# Side-chain changes in a minibinder against an SH3b domain-containing protein

The target was an SH3b domain-containing protein from Pseudonocardiaceae, or possibly one domain of it. Its site combined strands, loops and a short helical segment, offering hydrophobic side chains, exposed backbone and several arginines. A 66-residue minibinder met this surface mainly through two helices.

Target sequence: MKKAKALAGAAIAAGAMTLIPATADAAQTTAAASCYVTQGDWGMWCENIANIPAYSRATFDSQIVGRVISSFSFFNCWSAGAYNGRNSIWYWAQTDDTGAYGWISSVYVRTPVDPMRDSVNQMRPC

Starting binder sequence: MNKKLSKENVKQILEFFQEYAGDDFEEFKFIAKIFKKSLKVNGEFDEELEELFDEFMEKTKKRISQ

This is the structural model for those sequences.
Amino acid sequence: MKKAKALAGAAIAAGAMTLIPATADAAQTTAAASCYVTQGDWGMWCENIANIPAYSRATFDSQIVGRVISSFSFFNCWSAGAYNGRNSIWYWAQTDDTGAYGWISSVYVRTPVDPMRDSVNQMRPC
Amino acid sequence: MNKKLSKENVKQILEFFQEYAGDDFEEFKFIAKIFKKSLKVNGEFDEELEELFDEFMEKTKKRISQ
């Protein structure tokens, strides 16, 4: 199950992806994880790997302040930080275990592009 | 265990890094090593995790080279 290299959010049942409200999201829903920018606050809802660490600074050598336990989460804004092997984008989010806010490396988030933007909206920088 | 990543959590993250890197062992090695360093800095790295990281490194290297 977890060795699906496709990483197309295939682990996400179609029902979970219907959280994207009936938008004809270009029939590419299954190609990308369920990620979209929220109007108003300009954060994003996005699929992520469960139980990922959140950091006190946008660097891997900072303190872990908590975990995002949920595999579908809200990310408030983005900032540049330490390179993760693919890019230097980090997301600011509230942890599920402690309630503290922390930095989540984009390597843990199933965004189709970093920093996240969809066809209409772009996620705001912190 | 509450705020610390459990061995199972670390394993799940390493499995995701395998998905992330695909057939690029150098990419897997890079992200796994910085994650390992992160755990060390946070005082959450021990011999049990060392064995787990070594296992994943070997397994991933062998899988990709085949």
């Amino acid at each position: 199950m977890k060795k699906a290299k496709a990483l197309a959010g295939a682990a996400i049942a179609a029902g979970a992806m219907t959280l994207i409200p009936a938008t004809a999201d270009a029939a590419q829903t299954t190609a990308a994880a369920s990620c979209y920018v929220t109007q108003g606050d300009w954060g994003m809802w996005c699929e992520n790997i469960a139980n990922i660490p959140a950091y006190s600074r946008a660097t891997f050598d900072s303190q872990i302040v908590g975990r995002v336990i949920s595999s579908f989460s809200f990310f408030n804004c983005w900032s540049a930080g330490a390179y993760n092997g693919r890019n230097s984008i980090w997301y600011w989010a509230q942890t599920d275990d402690t309630g503290a806010y922390g930095w989540i490396s984009s390597v843990y988030v199933r965004t189709p592009v970093d920093p996240m933007r969809d066809s209409v909206n772009q996620m705001r920088p912190c | 265990m509450n705020k610390k990543l459990s061995k199972e959590n670390v394993k799940q993250i390493l499995e995701f890094f395998q998905e992330y890197a695909g057939d690029d062992f150098e990419e897997f090695k890079f992200i796994a090593k910085i994650f390992k360093k992160s755990l060390k800095v946070n005082g959450e790295f021990d011999e049990e995790l060392e064995e787990l990281f070594d296992e994943f490194m070997e397994k991933t290297k062998k899988r990709i080279s085949q």

All structures and outcomes described here were computed from predicted complexes and their interfaces, and none was measured. Each round altered the running best, initially the starting design, and changes were carried forward only where stated.

## The contact faces of both helices

Round 1 changed phenylalanine 16 to glutamate, phenylalanine 30 to leucine and serine 38 to aspartate. Phe16 had touched target Ile49, Tyr108 and Arg110, Phe30 lay on the target's Tyr83–Gly85 loop, and Ser38 hydrogen-bonded to target Tyr55 and the Phe60 backbone. Predicted binding went down. The variant could not be placed reliably, perhaps because the new carboxylates were costly to bury.

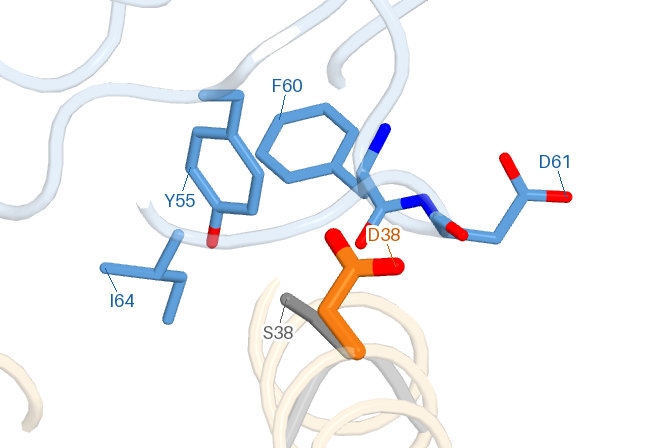
Serine 38 to aspartate, overlaid on the earlier pose, with the old side chain gray, the new one orange and target Tyr55, Phe60, Asp61 and Ile64 blue. In every panel, a dashed line is a polar contact in that particular model; some don't hold up in repeat predictions, and the text doesn't count them.

Round 2 changed glutamate 19 to methionine and isoleucine 31 to leucine. Glu19 had formed a salt bridge with target Arg110, while Ile31 touched target Asn84 and Val107. As a result of the pair, predicted affinity was lost. No dependable arrangement emerged to show which change mattered.

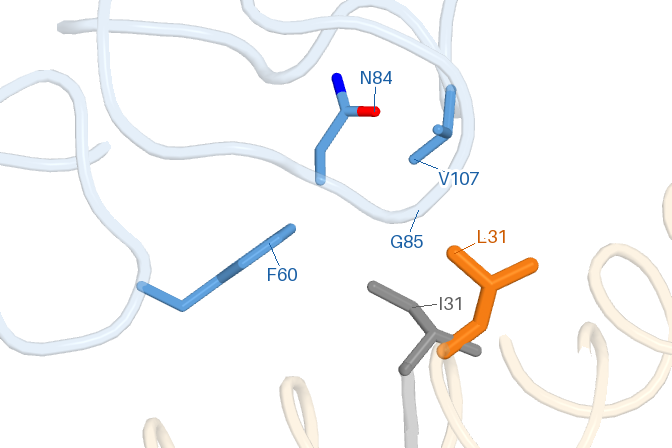
Isoleucine 31 to leucine, near target Asn84, Gly85 and Val107.

Round 3 changed phenylalanine 17 to leucine and tyrosine 20 to glutamate. Both rings had touched target Val107, with Phe17 also reaching target Tyr108 and Tyr20 target Arg86. Given these changes, modeled binding dropped. The binder's position became uncertain, possibly through reduced hydrophobic cover of Val107.

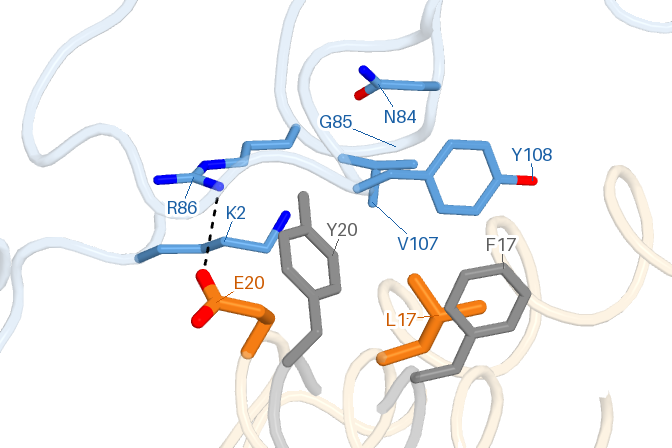
Phenylalanine 17 to leucine and tyrosine 20 to glutamate, near target Arg86, Val107 and Tyr108.

Round 4 changed phenylalanine 30 to tyrosine, against the target's Tyr83–Gly85 loop, and asparagine 42 to glutamine. Asn42 had hydrogen-bonded to the backbone of target Ser62 and Ile64. Against the running best, the computed outcome was negative for binding. Although both changes were conservative, the complex was too uncertain to interpret.

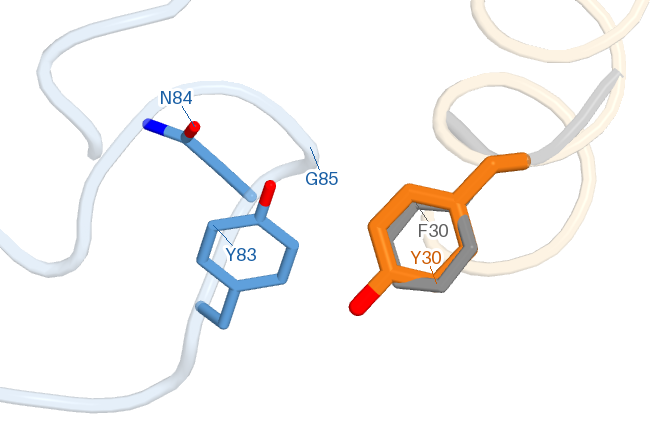
Phenylalanine 30 to tyrosine, overlaid on the earlier pose beside target Tyr83, Asn84 and Gly85.

Round 5 changed phenylalanine 16 to tryptophan, beside target Ile49, Tyr108 and Arg110, and serine 38 to isoleucine, beside target Tyr55 and Phe60. Modeling suggested that the pair loosened binding. No trustworthy contacts emerged, but isoleucine lacks serine's hydrogen-bonding hydroxyl, which may have contributed.

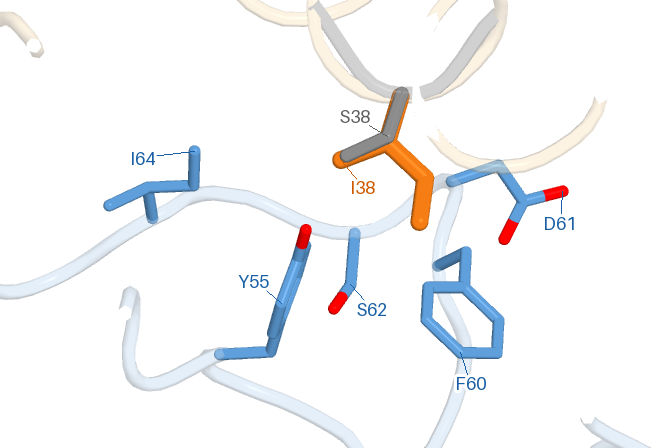
Serine 38 to isoleucine, overlaid on the earlier pose beside target Tyr55 and Phe60.

## The target's strands and adjoining loops

Round 6 changed lysine 4 to histidine, asparagine 9 to aspartate and phenylalanine 30 to asparagine. Lys4 had grazed target Arg67, Asn9 rested on target Asn51, and Phe30 covered the target's Tyr83–Gly85 loop. What these changes produced was tighter predicted binding, and all were kept.

Asp9 formed a salt bridge with target Arg67 and a hydrogen bond to Asn51. His4 hydrogen-bonded to the target's Ile64 backbone and, through its own backbone, to Arg67, while Asn30 made little contact. Removing a positive charge and adding a negative one near Arg67 plausibly helped, though no change was isolated.

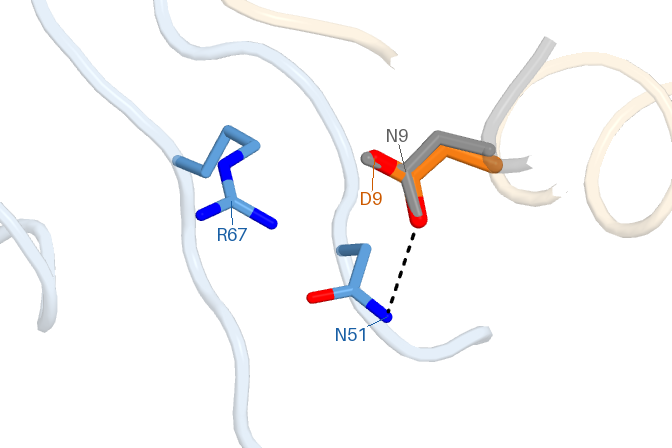
Asparagine 9 to aspartate, with target Asn51 and Arg67.

Round 7 changed leucine 5 to valine and glutamate 27 to aspartate. Leu5 had rested against target Pro53 and Arg67, and Glu27 formed a salt bridge with target Arg86. Predicted binding went down sharply. The binder had no reliable placement, and the shorter side chains may have failed to reach their partners.

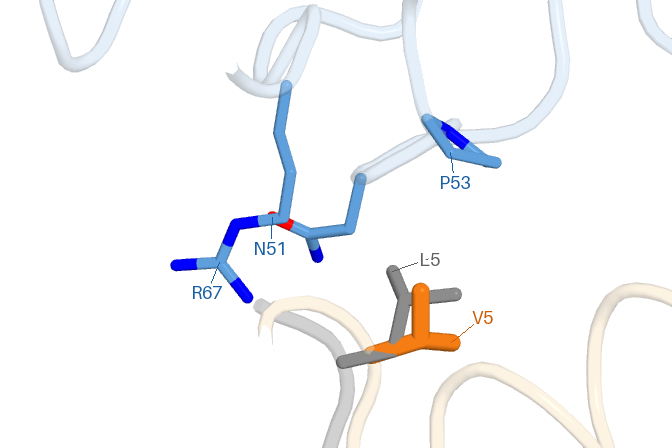
Leucine 5 to valine, with target Asn51, Pro53 and Arg67.

Round 8 changed only asparagine 42 to histidine, replacing the amide bonded to the target's Ser62 and Ile64 backbone. As a result, predicted affinity was gained, and the variant became the running best. His42 kept the Ser62 bond and lay against target Asp61 and Ile64, while binder Ile34 gained contact with target Tyr83. The added packing apparently outweighed contacts lost by binder His4, Leu5 and Asp9.

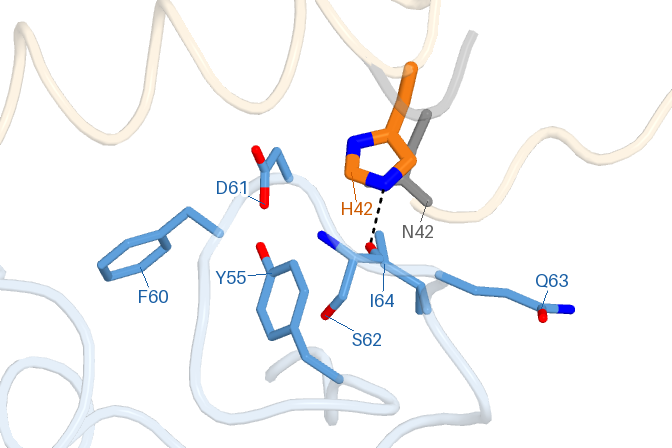
Asparagine 42 to histidine, with target Asp61, Ser62 and Ile64.

## Around target Val107 and Arg110

Round 9 changed phenylalanine 16 to tryptophan and isoleucine 31 to methionine. Phe16 had touched target Ile49, Tyr108 and Arg110, and Ile31 target Gly85 and Val107. Given this pair, modeled binding rose, and both were carried forward.

Trp16 still touched Ile49 and Arg110 and added a hydrogen bond to the Val107 backbone, while Met31 kept its predecessor's partners. Binder Asp9 re-engaged target Asn51, and binder Gln12 reached Ile49. The indole NH, a donor that phenylalanine lacks, may have helped, which would point to Ile38 as the likelier problem in round 5.

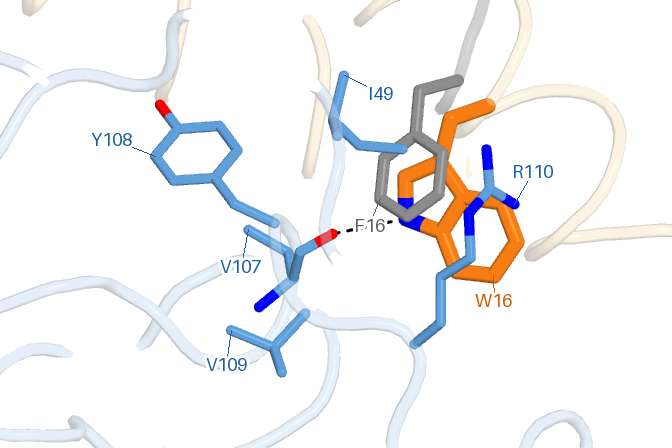
Phenylalanine 16 to tryptophan, with target Ile49, Val107, Tyr108 and Arg110.

Round 10 changed tyrosine 20 to histidine and isoleucine 34 to serine. Tyr20 had touched target Lys3 and Val107 and hydrogen-bonded to Arg86, while Ile34 sat against target Phe60, Tyr83 and Asn84. The computed outcome was strongly negative for binding. The geometry was unresolved, but a small polar serine would be expected to pack poorly against those aromatic rings.

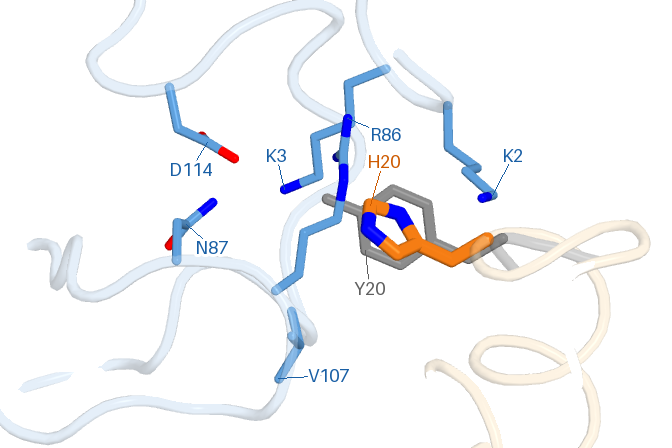
Tyrosine 20 to histidine, overlaid on the earlier pose near target Lys3, Arg86 and Val107.

Round 11 changed glutamine 12 to glycine, beside target Ile49, and tyrosine 20 to valine, beside target Lys3, Arg86 and Val107. The modeled complex suggested looser binding. Gly12 had no stable partner and Val20 retained only Arg86. Lost packing, or the poor helix propensity of both residues, may have outweighed gains that included a salt bridge from binder Glu19 to target Arg110.

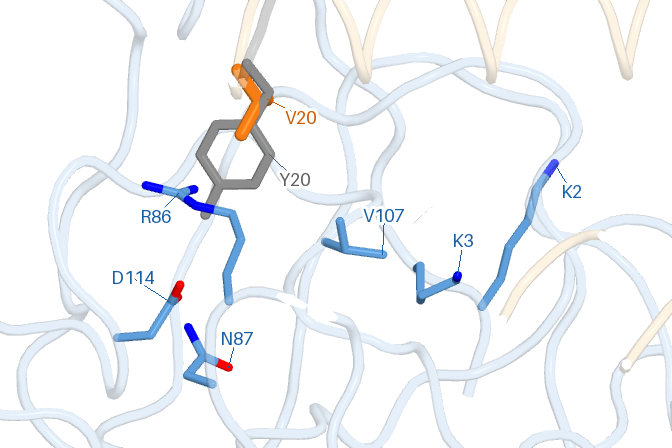
Tyrosine 20 to valine, near target Lys3, Arg86 and Val107.

Round 12 changed glutamate 19 to asparagine, at a position that now only brushed target Arg110. What this produced was much weaker predicted binding. Asn19 made no lasting contact, and binder Asp9 lost its hold on target Asn51. The local contacts did not explain so large an effect.

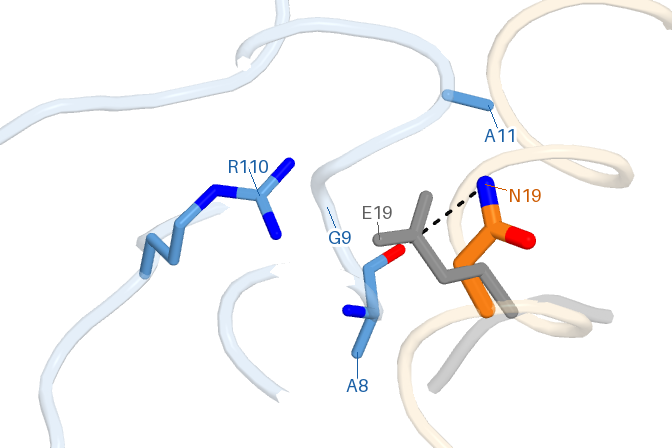
Glutamate 19 to asparagine, near target Ala8, Gly9, Ala11 and Arg110.

## The target's Phe60–Ile64 loop and outlying arginines

Round 13 changed phenylalanine 17 to valine and histidine 42 to tyrosine. Phe17 had touched target Val107, and His42 contacted target Tyr55, Asp61, Ile64 and the Ser62 backbone. Predicted binding went down steeply. No credible docking remained, so either lost bulk at position 17 or added bulk at 42 could have been responsible.

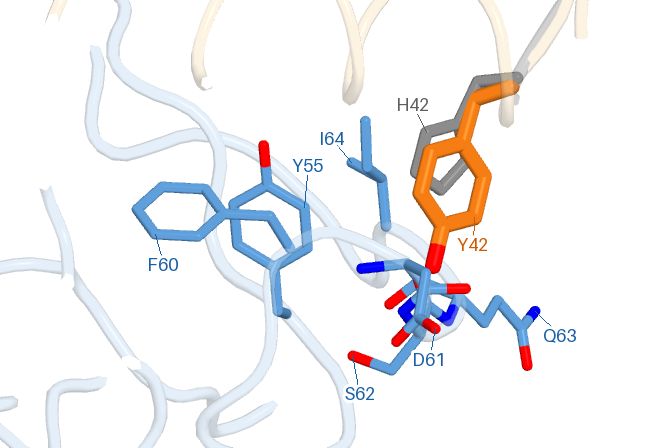
Histidine 42 to tyrosine, overlaid on the earlier pose beside target Tyr55 and the Phe60–Ile64 loop.

Round 14 changed aspartate 24 to proline, at a binder loop position without steady target contact, and histidine 42 to glutamine, against the target's Phe60–Ile64 loop. As a result, much predicted affinity was lost. Pro24 stayed out of contact, and Gln42 bonded to the backbone of target Phe60 and Ser62, while binder Ser38 lost its bonds to Tyr55 and Phe60. Glutamine may have competed with Ser38, although proline could also have strained the binder.

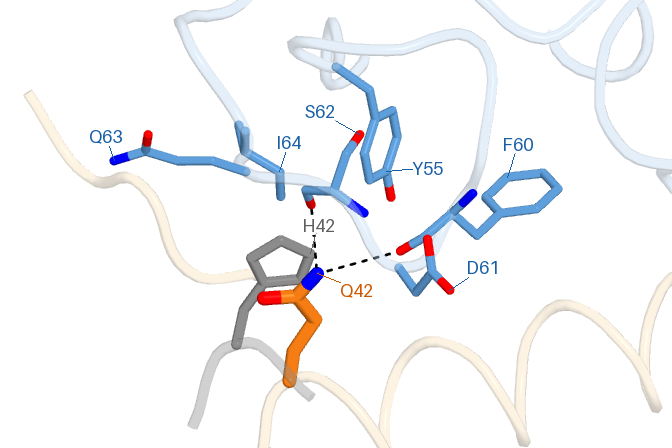
Histidine 42 to glutamine, with target Tyr55, Phe60 and Ser62.

Round 15 changed isoleucine 34 to lysine, against target Phe60, Tyr83 and Asn84, and histidine 42 to tyrosine, beside target Ser62 and Ile64. Given these changes, modeled binding dropped greatly. Placement was again unreliable. Burying a lysine may have been costly, and Tyr42 had now accompanied two large losses.

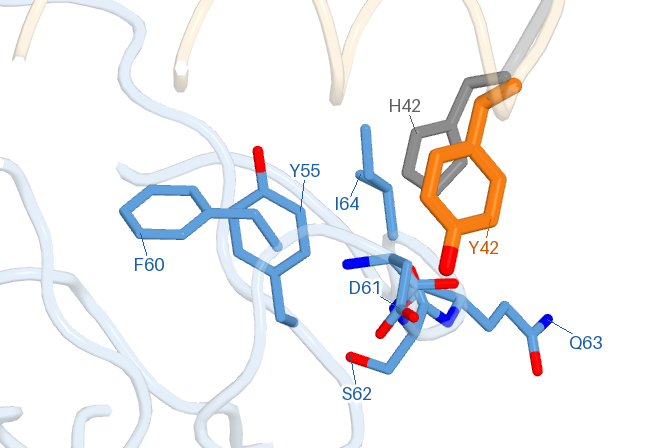
Histidine 42 to tyrosine, overlaid on the earlier pose near target Asp61, Ser62 and Ile64.

Round 16 changed tyrosine 20 to leucine and histidine 42 to asparagine. Tyr20 had touched target Lys3, Arg86 and Val107, and His42 target Tyr55, Asp61, Ser62 and Ile64. The computed outcome was positive for binding, and the variant became the running best.

Leu20 touched only Arg86, and Asn42 again bonded to the backbone of both Ser62 and Ile64. Binder Leu5 and Met31 gained contact with target Arg67 and Arg86, respectively. Since histidine had outperformed asparagine in round 8, either leucine supplied the gain or the preference at position 42 depended on the rest of the binder.

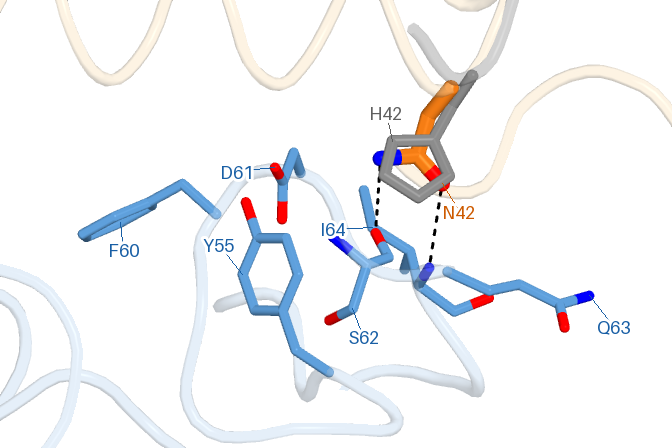
Histidine 42 to asparagine, with target Ser62, Gln63 and Ile64.

Round 17 changed glutamate 19 to serine, where the glutamate had scarcely reached target Arg110. The modeled complex suggested essentially unchanged binding. Ser19 had no steady partner, implying that the charge was dispensable and that round 12 reflected something particular to asparagine.

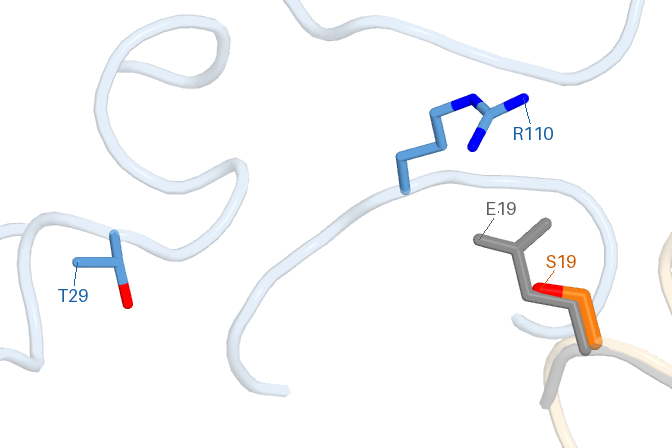
Glutamate 19 to serine, with target Thr29 and Arg110.

Round 18 changed glutamate 27 to asparagine and asparagine 42 to valine. Glu27 had paired with target Arg86, and Asn42 with the target's Ser62 and Ile64 backbone. What the pair produced was weaker predicted binding. Asn27 hydrogen-bonded to Arg86 and the target's Gly85 backbone, Val42 merely touched Ile64, and binder Ser38 lost its bond to target Phe60. Losing the salt bridge, the loop hydrogen bonds or both was the likely cost.

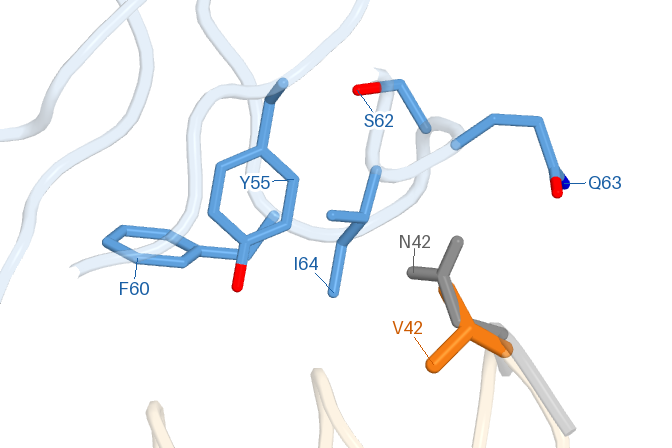
Asparagine 42 to valine, with target Phe60, Ser62 and Ile64.

## The interface as a whole

The best design came from round 16 and was predicted to bind far better than the start. It differed by His4, Asp9, Trp16, Leu20, Asn30 and Met31.

Final binder sequence: MNKHLSKEDVKQILEWFQELAGDDFEEFKNMAKIFKKSLKVNGEFDEELEELFDEFMEKTKKRISQ

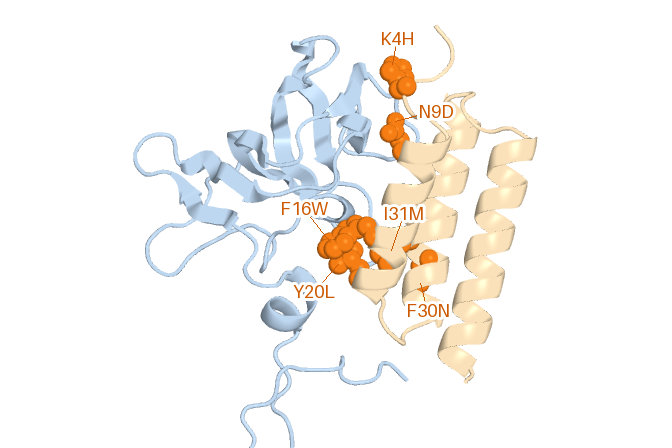
The whole final complex, with the target pale blue, the binder pale orange and side chains that differ from the start as orange spheres.

The predictions favored a hydrophobic center, with binder Ile13, Phe17 and Met31 covering target Val107 and Tyr108, and binder Ile34 against target Phe60 and Tyr83. Tryptophan at binder position 16 offered both packing and a hydrogen bond, and leucine at 20 lay against target Arg86, although neither was tested alone.

Around this center, the predictions favored acidic binder residues at 9 and 27, facing target Arg67 and Arg86, with binder His4 and Leu5 also near Arg67. The target's Phe60–Ile64 loop was best matched by a small hydroxyl at binder position 38 and asparagine or histidine at 42. Binder position 30 did not need an aromatic ring.

The clearest change to avoid was asparagine at binder position 19. With less certainty, because the changes came in combination, the predictions also disfavored shortening binder residues 5, 17 or 27, placing polar or charged residues at 34, replacing Ser38, and using glutamine, tyrosine or valine at 42.